Student: The target is a tail tube GTA-gp10-like protein from Sphingomonadaceae, with this sequence: MANKLKGEVAFNACGSNFTLVMDFNALCEIDTDLGISIDEIGAKLAGSAPTIRSVFRIGLAAKHGAMTDLEAGRLIGDIGPTKAAELLAEALQASFPEVAKPGADPRAAPGKPAPKKPRGTTGRP

The starting design is a 68-residue minibinder: MKKEKIKEAKKRFEEESKEITKEYKEKIKRAAGSGGNSDTIRLLIAQLFFKLFTLLFEFLRIVNKILQ

In silico complex, binder last:
Amino acid sequence: MANKLKGEVAFNACGSNFTLVMDFNALCEIDTDLGISIDEIGAKLAGSAPTIRSVFRIGLAAKHGAMTDLEAGRLIGDIGPTKAAELLAEALQASFPEVAKPGADPRAAPGKPAPKKPRGTTGRP
Amino acid sequence: MKKEKIKEAKKRFEEESKEITKEYKEKIKRAAGSGGNSDTIRLLIAQLFFKLFTLLFEFLRIVNKILQ
């Protein structure tokens, strides 16, 4: 089972269970493995199904080890590219909870790393 | 009609993606140039990817709805 405190997101595809992780190491791999700079990633995602597949592959490698683009493509073919994009966003949020909370969150849960000690972030710009 | 709606959705996604990327590149450059710590830069990079994946999800969801 996936553990969201570890940045893990579970899904089922092709009759098996998988775990997706988009931590900082995975983001670095997009640059180093795919050669896609931060400038290019938006355009590549918009125009390139192979880019979505390779990013998904990178996210699977943390728990499943080396995987080919063909294998990742089969998984995306089963769940659909819309679900794959949703899982990528969820996995990123699981690794970096702060990405979805631009200061609207009262942060009631004590079991997380210390939030920023904001002086005016909560409820104030 | 469907082809036109998909083209409009794709154009909107591309424009929004470009604007978000420009915004975050500037933030990252400023943070790095001001002696920004690595945690701040890592969070900015993660925020950029989160926004881009969210936009991709929304675009693909719209395309699926149009094709239904």
């Amino acid at each position: 089972m996936a553990n969201k405190l570890k940045g893990e997101v579970a899904f089922n595809a092709c009759g098996s269970n998988f775990t997706l992780v988009m931590d900082f190491n995975a983001l670095c791999e997009i640059d180093t493995d795919l050669g896609i700079s931060i400038d290019e990633i938006g355009a590549k995602l918009a125009g390139s199904a192979p880019t979505i597949r390779s990013v998904f592959r990178i996210g699977l490698a943390a728990k499943h080890g080396a995987m080919t683009d063909l294998e990742a493509g089969r998984l995306i073919g089963d769940i659909g590219p819309t679900k794959a994009a949703e899982l990528l966003a969820e996995a990123l949020q699981a690794s970096f909870p702060e990405v979805a909370k631009p200061g609207a969150d009262p942060r009631a849960a004590p079991g997380k790393p210390a939030p920023k000690k904001p002086r005016g972030t909560t409820g104030r710009p | 009609m469907k082809k036109e709606k998909i083209k409009e959705a794709k154009k909107r996604f591309e424009e929004e993606s470009k604007e978000i990327t420009k915004e975050y590149k500037e933030k990252i450059k400023r943070a790095a140039g001001s002696g920004g710590n690595s945690d701040t830069i890592r969070l900015l990079i993660a925020q950029l990817f989160f926004k881009l994946f969210t936009l991709l999800f929304e675009f693909l969801r719209i395309v699926n709805k149009i094709l239904q």

How does it sit on the target?

Tutor: The structures and binding effects here are all computed, and only experiments could confirm them. The binder's second helix makes most of the contacts, laying F49, F50 and F53 against a largely hydrophobic, helical surface. Its first helix runs past target D39, G42 and A46.

Student: Binder T21, in the first helix, rests against target D39. What does T21K do?

Tutor: It is predicted to be very harmful, leaving no reliable pose. Lysine beside aspartate looks attractive, but its long side chain may be hard to fit here.

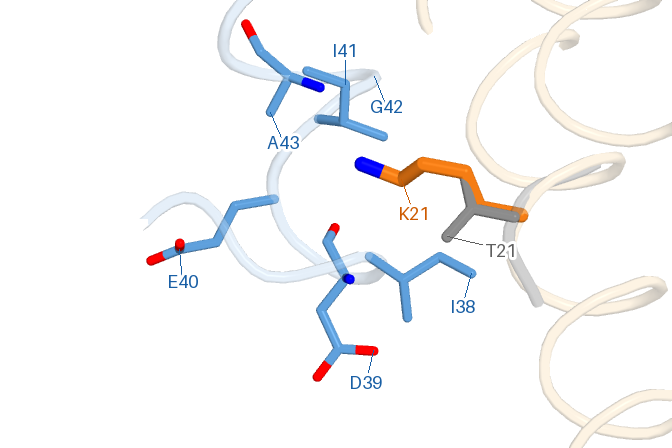
T21K is overlaid on the earlier pose near target I38, D39 and G42, with the old side chain gray, the new one orange and target residues blue. Throughout, dashed lines are the polar contacts of just the one model drawn; the text goes by what most predictions agree on, which may be fewer bonds.

Student: What about K25H/I45F? Binder K25 forms a salt bridge with target D39, and I45 touches target F24 and I38.

Tutor: The pair is predicted to be very harmful, and the binder cannot be placed with confidence. Losing the charge pair or crowding in a ring could each be responsible.

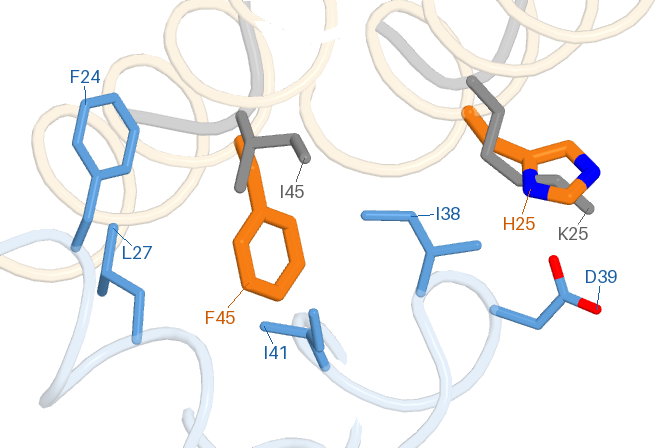
K25H/I45F is shown with target F24, I38 and D39.

Student: In the second helix, binder A46 meets target F96 and Q47 meets target V99. How does A46R/Q47L fare?

Tutor: Severe harm is predicted, with no dependable complex. Arginine may be too large for alanine's space, though the leucine could also contribute.

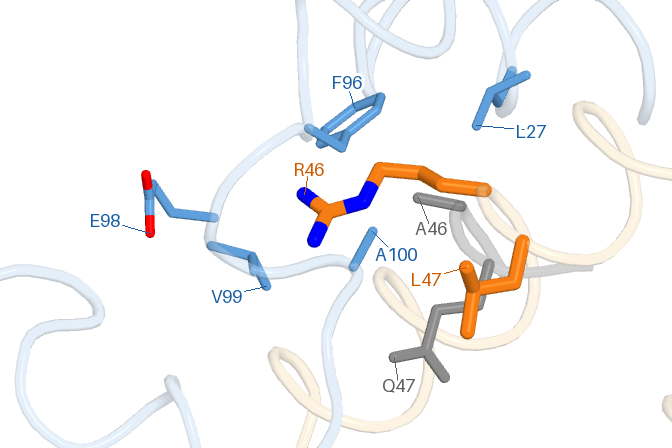
A46R/Q47L appears beside target F96 and V99.

Student: Near that helix's end, N64 hydrogen-bonds to target T82. And N64D?

Tutor: It is predicted to be helpful, so this variant becomes the incumbent, the design that further substitutions build on. D64 keeps the bond, and the backbone of binder L60 gains another to T82. Aspartate may settle this end of the helix against the threonine.

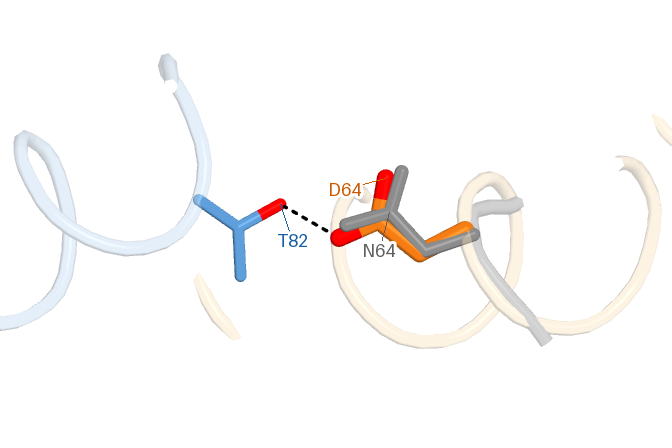
N64D is shown next to target T82.

Student: Binder F49 lies against target L27, I30 and I41. What happens with F49L?

Tutor: The prediction is very harmful. Of those partners, leucine reaches only I41. Nearby contacts shift, and the backbone bond to target T82 disappears. A smaller side chain probably underfills this hydrophobic pocket.

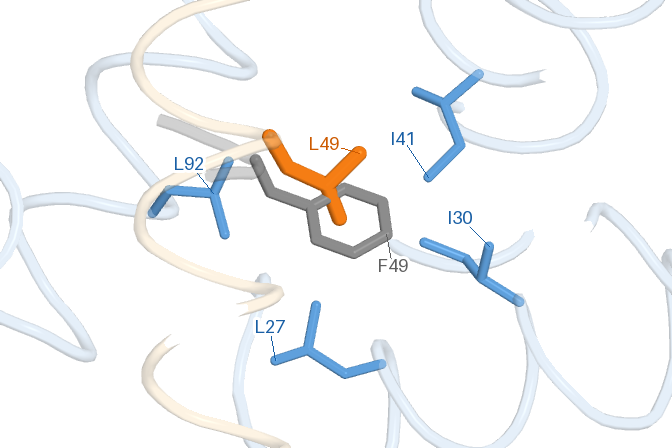
F49L is drawn among target L27, I30 and I41.

Student: And L60D? Binder L60 touches target P81 and T82, besides making that backbone bond.

Tutor: This is predicted to be very harmful, although aspartate keeps those contacts. Elsewhere, binder F13 loses target L45 and binder I45 loses target F24. The likely cost is partly burying a charge where leucine sat.

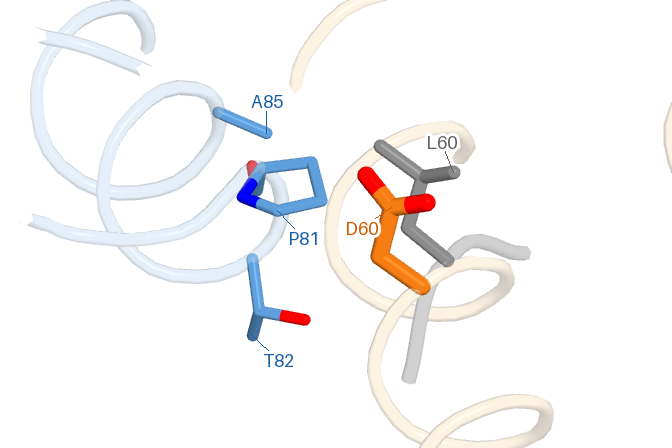
L60D appears with target P81, T82 and A85.

Student: What does F49I do in the pocket formed by target L27, I30 and I41?

Tutor: It is predicted to be very harmful, with no trustworthy pose. Both leucine and isoleucine fall short, suggesting that hydrophobicity is insufficient without a ring's reach and shape.

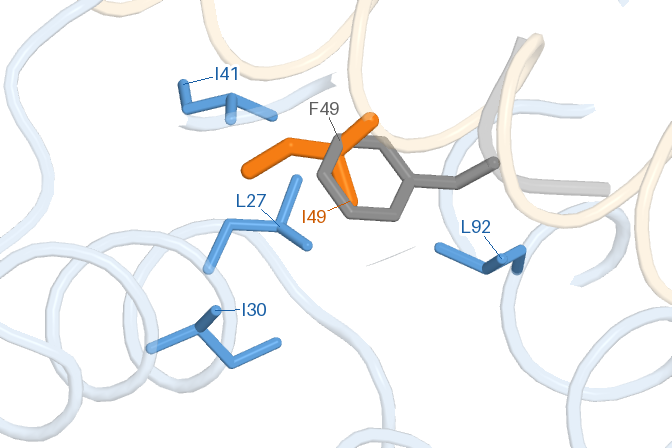
F49I is shown among target L27, I30, I41 and L92.

Student: How about R30M/D64S? Binder R30 has no lasting target contact, while D64 bonds to target T82.

Tutor: Together they are predicted to do great harm. Neither new residue holds a contact. Serine may be too short to reach T82, but an effect of M30 cannot be excluded.

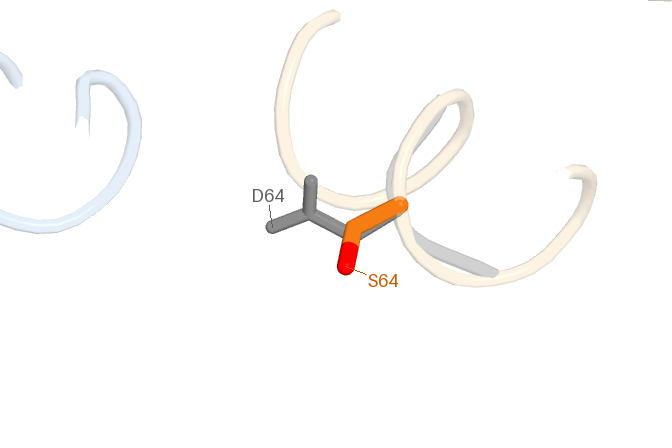
D64S is shown with the old binder overlaid on the new pose and no target residue near enough to draw.

Student: Binder T21 touches target D39, and R61 only grazes target T82. What of T21A/R61Q?

Tutor: That variant is predicted to be harmful. A21 touches target I38 instead, and Q61 still only skims T82. First-helix contacts rearrange and binder L60 loses its backbone bond, so a shifted fit may be the cost.

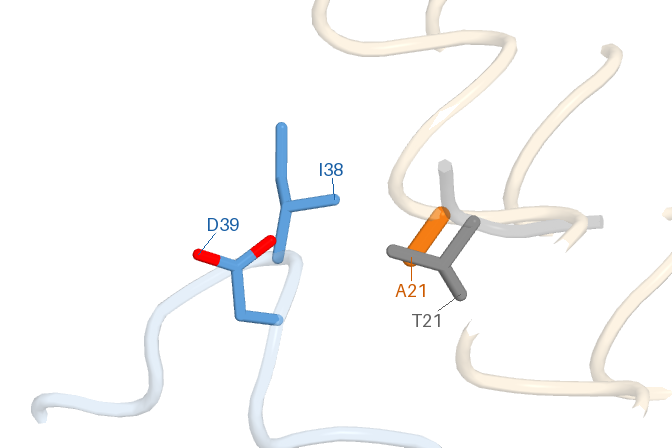
T21A appears beside target I38 and D39.

Student: And L44W/F50M? Binder L44 has no steady partner, whereas F50 meets target A89, L92, Q93, V99 and A100.

Tutor: The predicted effect is harmful. W44 finds no partner either. M50 keeps most of the contacts, trading target A100 for K101, and binder T54 gains target P102. Flexible methionine may fill this site less well than a ring, though its effect is not isolated.

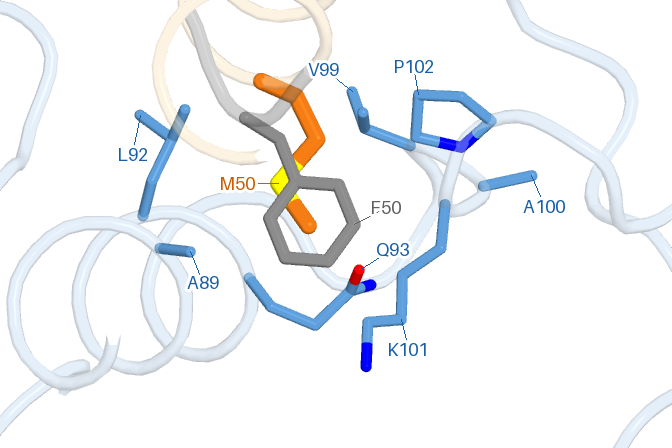
F50M is drawn with target A89, L92, V99 and K101.

Student: What about F49Y/F50Y? One ring faces target L27, I30 and I41, and the other the patch around target L92 and V99.

Tutor: This is predicted to be helpful, and both tyrosines join D64 in the incumbent. Y49 keeps its partners and adds target I38, Y50 keeps its own, and binder L52 loses target I41. Tyrosine plausibly preserves the aromatic fit while reaching farther, but neither substitution can take the credit alone.

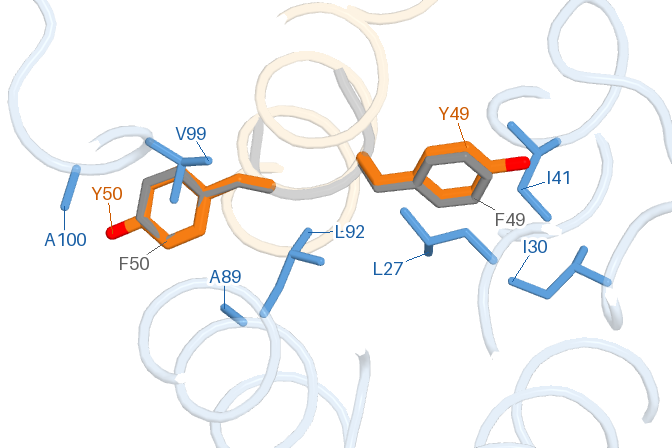
F49Y/F50Y is shown with target L27, I30, I41, L92 and V99.

Student: Binder F53 nestles among target M22, L45, V55, L88, A89 and L92, and R61 now touches target T82. How does F53L/R61P do?

Tutor: It is predicted to be very harmful. L53 retains only target L88 and A89, while P61 still touches T82. Leucine probably leaves a cavity, and proline may also distort the helix.

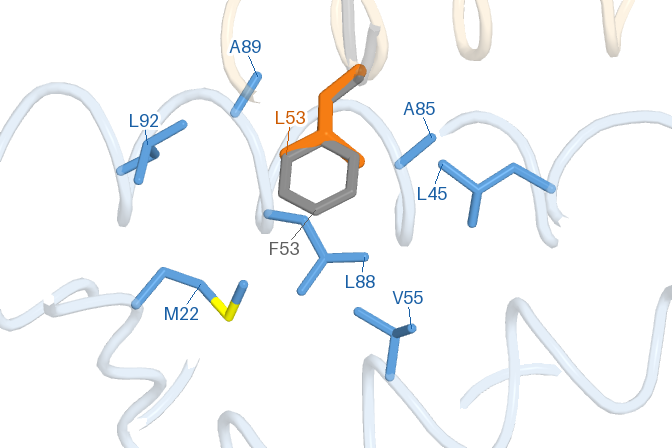
F53L appears amid target M22, L45, V55, L88 and A89.

Student: What of T21K/L56I? T21 sits against target D39, and L56 against target L45, I52 and A85.

Tutor: The prediction is strongly harmful. K21 touches D39 and hydrogen-bonds to its backbone, but I56 keeps only target L45. Isoleucine's branching may fit poorly, although T21K was damaging alone and could account for the result.

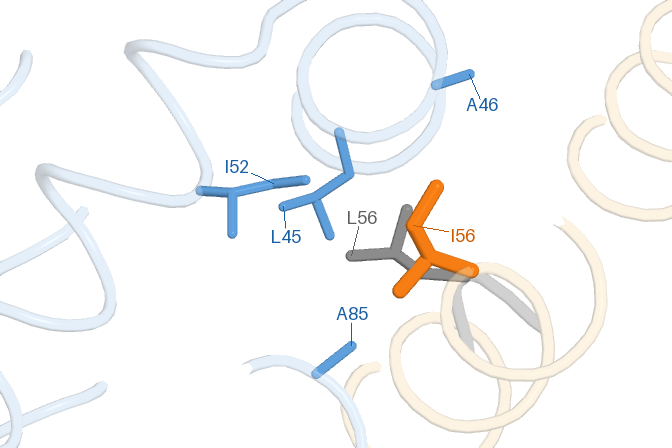
L56I is shown beside target L45, I52 and A85.

Student: Binder K10 brushes target A46 and G47, and F59 makes no regular contact. What does K10Y/F59L change?

Tutor: It is predicted to be harmless but no improvement, so the incumbent stays. Y10 rests on target A46 and L59 remains unengaged, suggesting that both positions are peripheral.

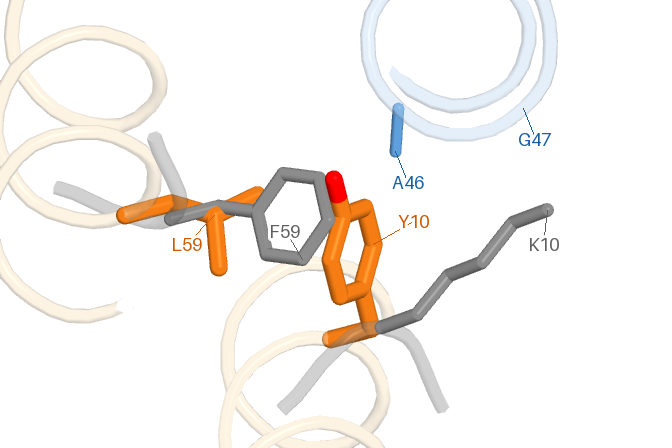
K10Y/F59L is drawn with target A46 and G47.

Student: And F53L/D64N, changing the ring that reaches target M22 and V55, and the aspartate bonded to target T82?

Tutor: Severe harm is predicted, and no convincing pose emerges. Suspicion falls on F53L, since the starting design holds its pose with N64 and both variants carrying L53 fare badly.

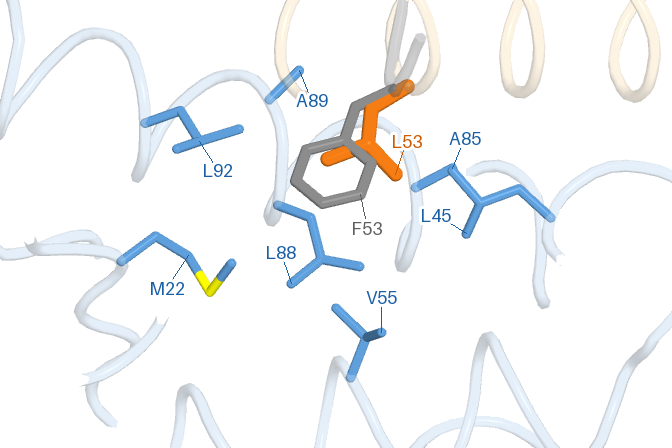
F53L is shown with target M22, V55, L88 and L92.

Student: Binder F13 touches target L45 and A46, and F57 touches target T82, A85 and E86. What about F13T/F57V?

Tutor: The pair is predicted to be helpful and enters the incumbent. T13 keeps target A46, V57 keeps target A85 and E86, and binder R61 gains a salt bridge to E86. Removing bulk may let that charge pair form, though the two substitutions' shares are unknown.

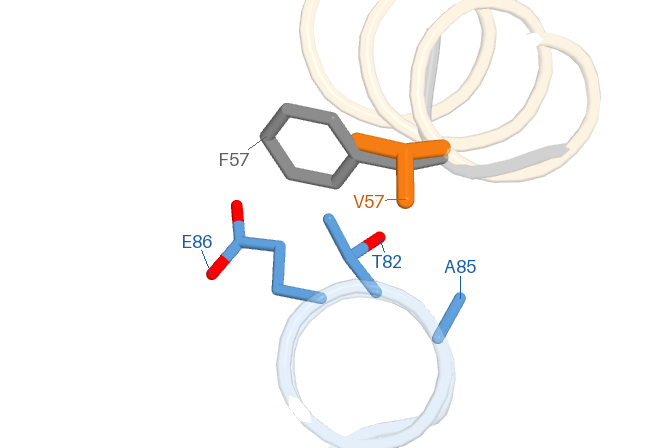
F57V appears beside target T82, A85 and E86.

Student: How does A46E/D64E fare, with binder A46 against target F96 and D64 bonded to target T82?

Tutor: It is predicted to be harmful. Both interactions survive, and E64 also leans on T82, so the contacts do not explain the loss. A charge beside hydrophobic F96 is one possible cost.

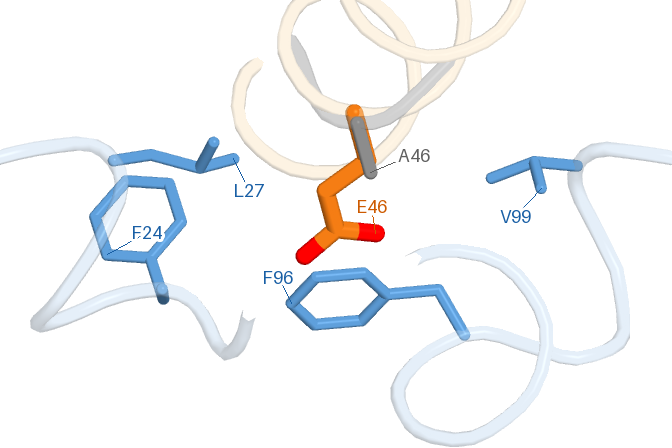
A46E is drawn among target F24, L27, F96 and V99.

Student: And E23Y/D64N? Binder E23 has no persistent contact, and D64 has its bond to target T82.

Tutor: This variant is predicted to be harmless, leaving the incumbent in place. Y23 finds no partner and N64 keeps the bond. Aspartate's earlier advantage may depend on context, or Y23 may offset its loss.

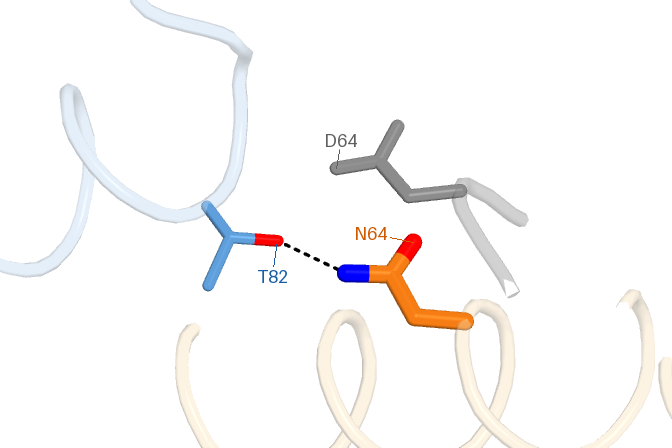
D64N is shown next to target T82.

Student: Binder R42 lies against target F24. What does R42K do?

Tutor: The predicted effect is neutral, and it is not carried forward. Lysine touches F24 too, probably because either side chain can lay its hydrocarbon stem on the ring.

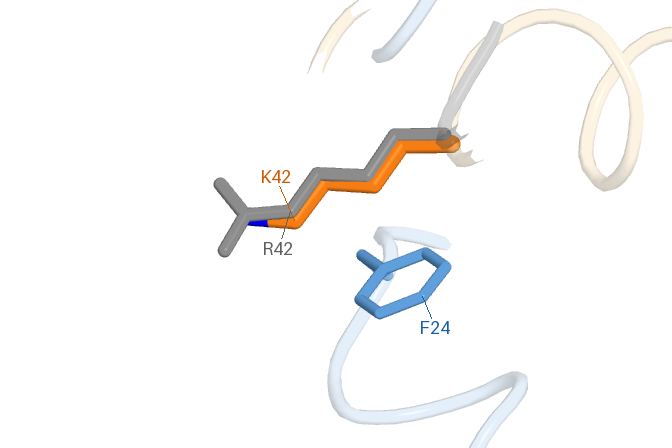
R42K appears beside target F24.

Student: Which design comes out best overall?

Tutor: The one carrying F13T/F49Y/F50Y/F57V/N64D, which is predicted to be far better than the start: MKKEKIKEAKKRTEEESKEITKEYKEKIKRAAGSGGNSDTIRLLIAQLYYKLFTLLVEFLRIVDKILQ

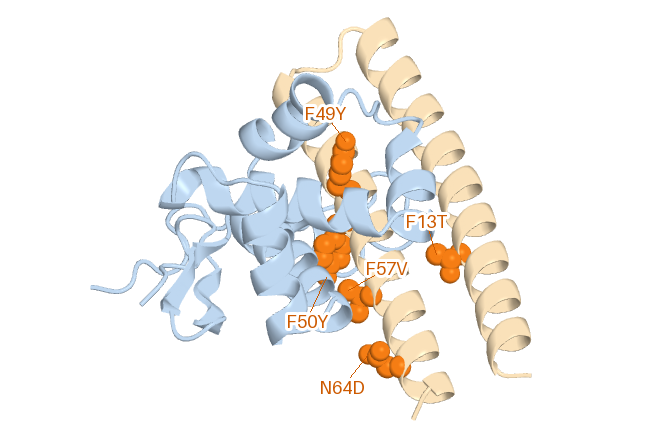
The final complex shows the target in pale blue and the binder in pale orange, with side chains that differ from the start as orange spheres.

Student: So what does this target want from a binder?

Tutor: The predictions favor an aromatic core on the binder's second helix: tyrosine at 49 facing target L27, I30, I38 and I41, tyrosine at 50 facing target L92 and V99, and phenylalanine at 53 reaching target M22 and V55. Around that core, they favor keeping leucines at 56 and 60 and a small alanine at 46. Rings are not needed everywhere, since smaller residues at 13 and 57 do better as a pair.

At the edges, the favored design sets binder T21 and K25 against target D39, pairs R61 with target E86, and bonds D64 to target T82. Asparagine can also supply that bond.

The predictions argue against aliphatic replacements at binder position 49, aspartate at 60 and lysine at 21. Less certainly, because those substitutions come paired with others, they also discourage losing the rings at 50 and 53, placing a large charged residue at 46, shortening 64 to serine, or putting proline in the second helix.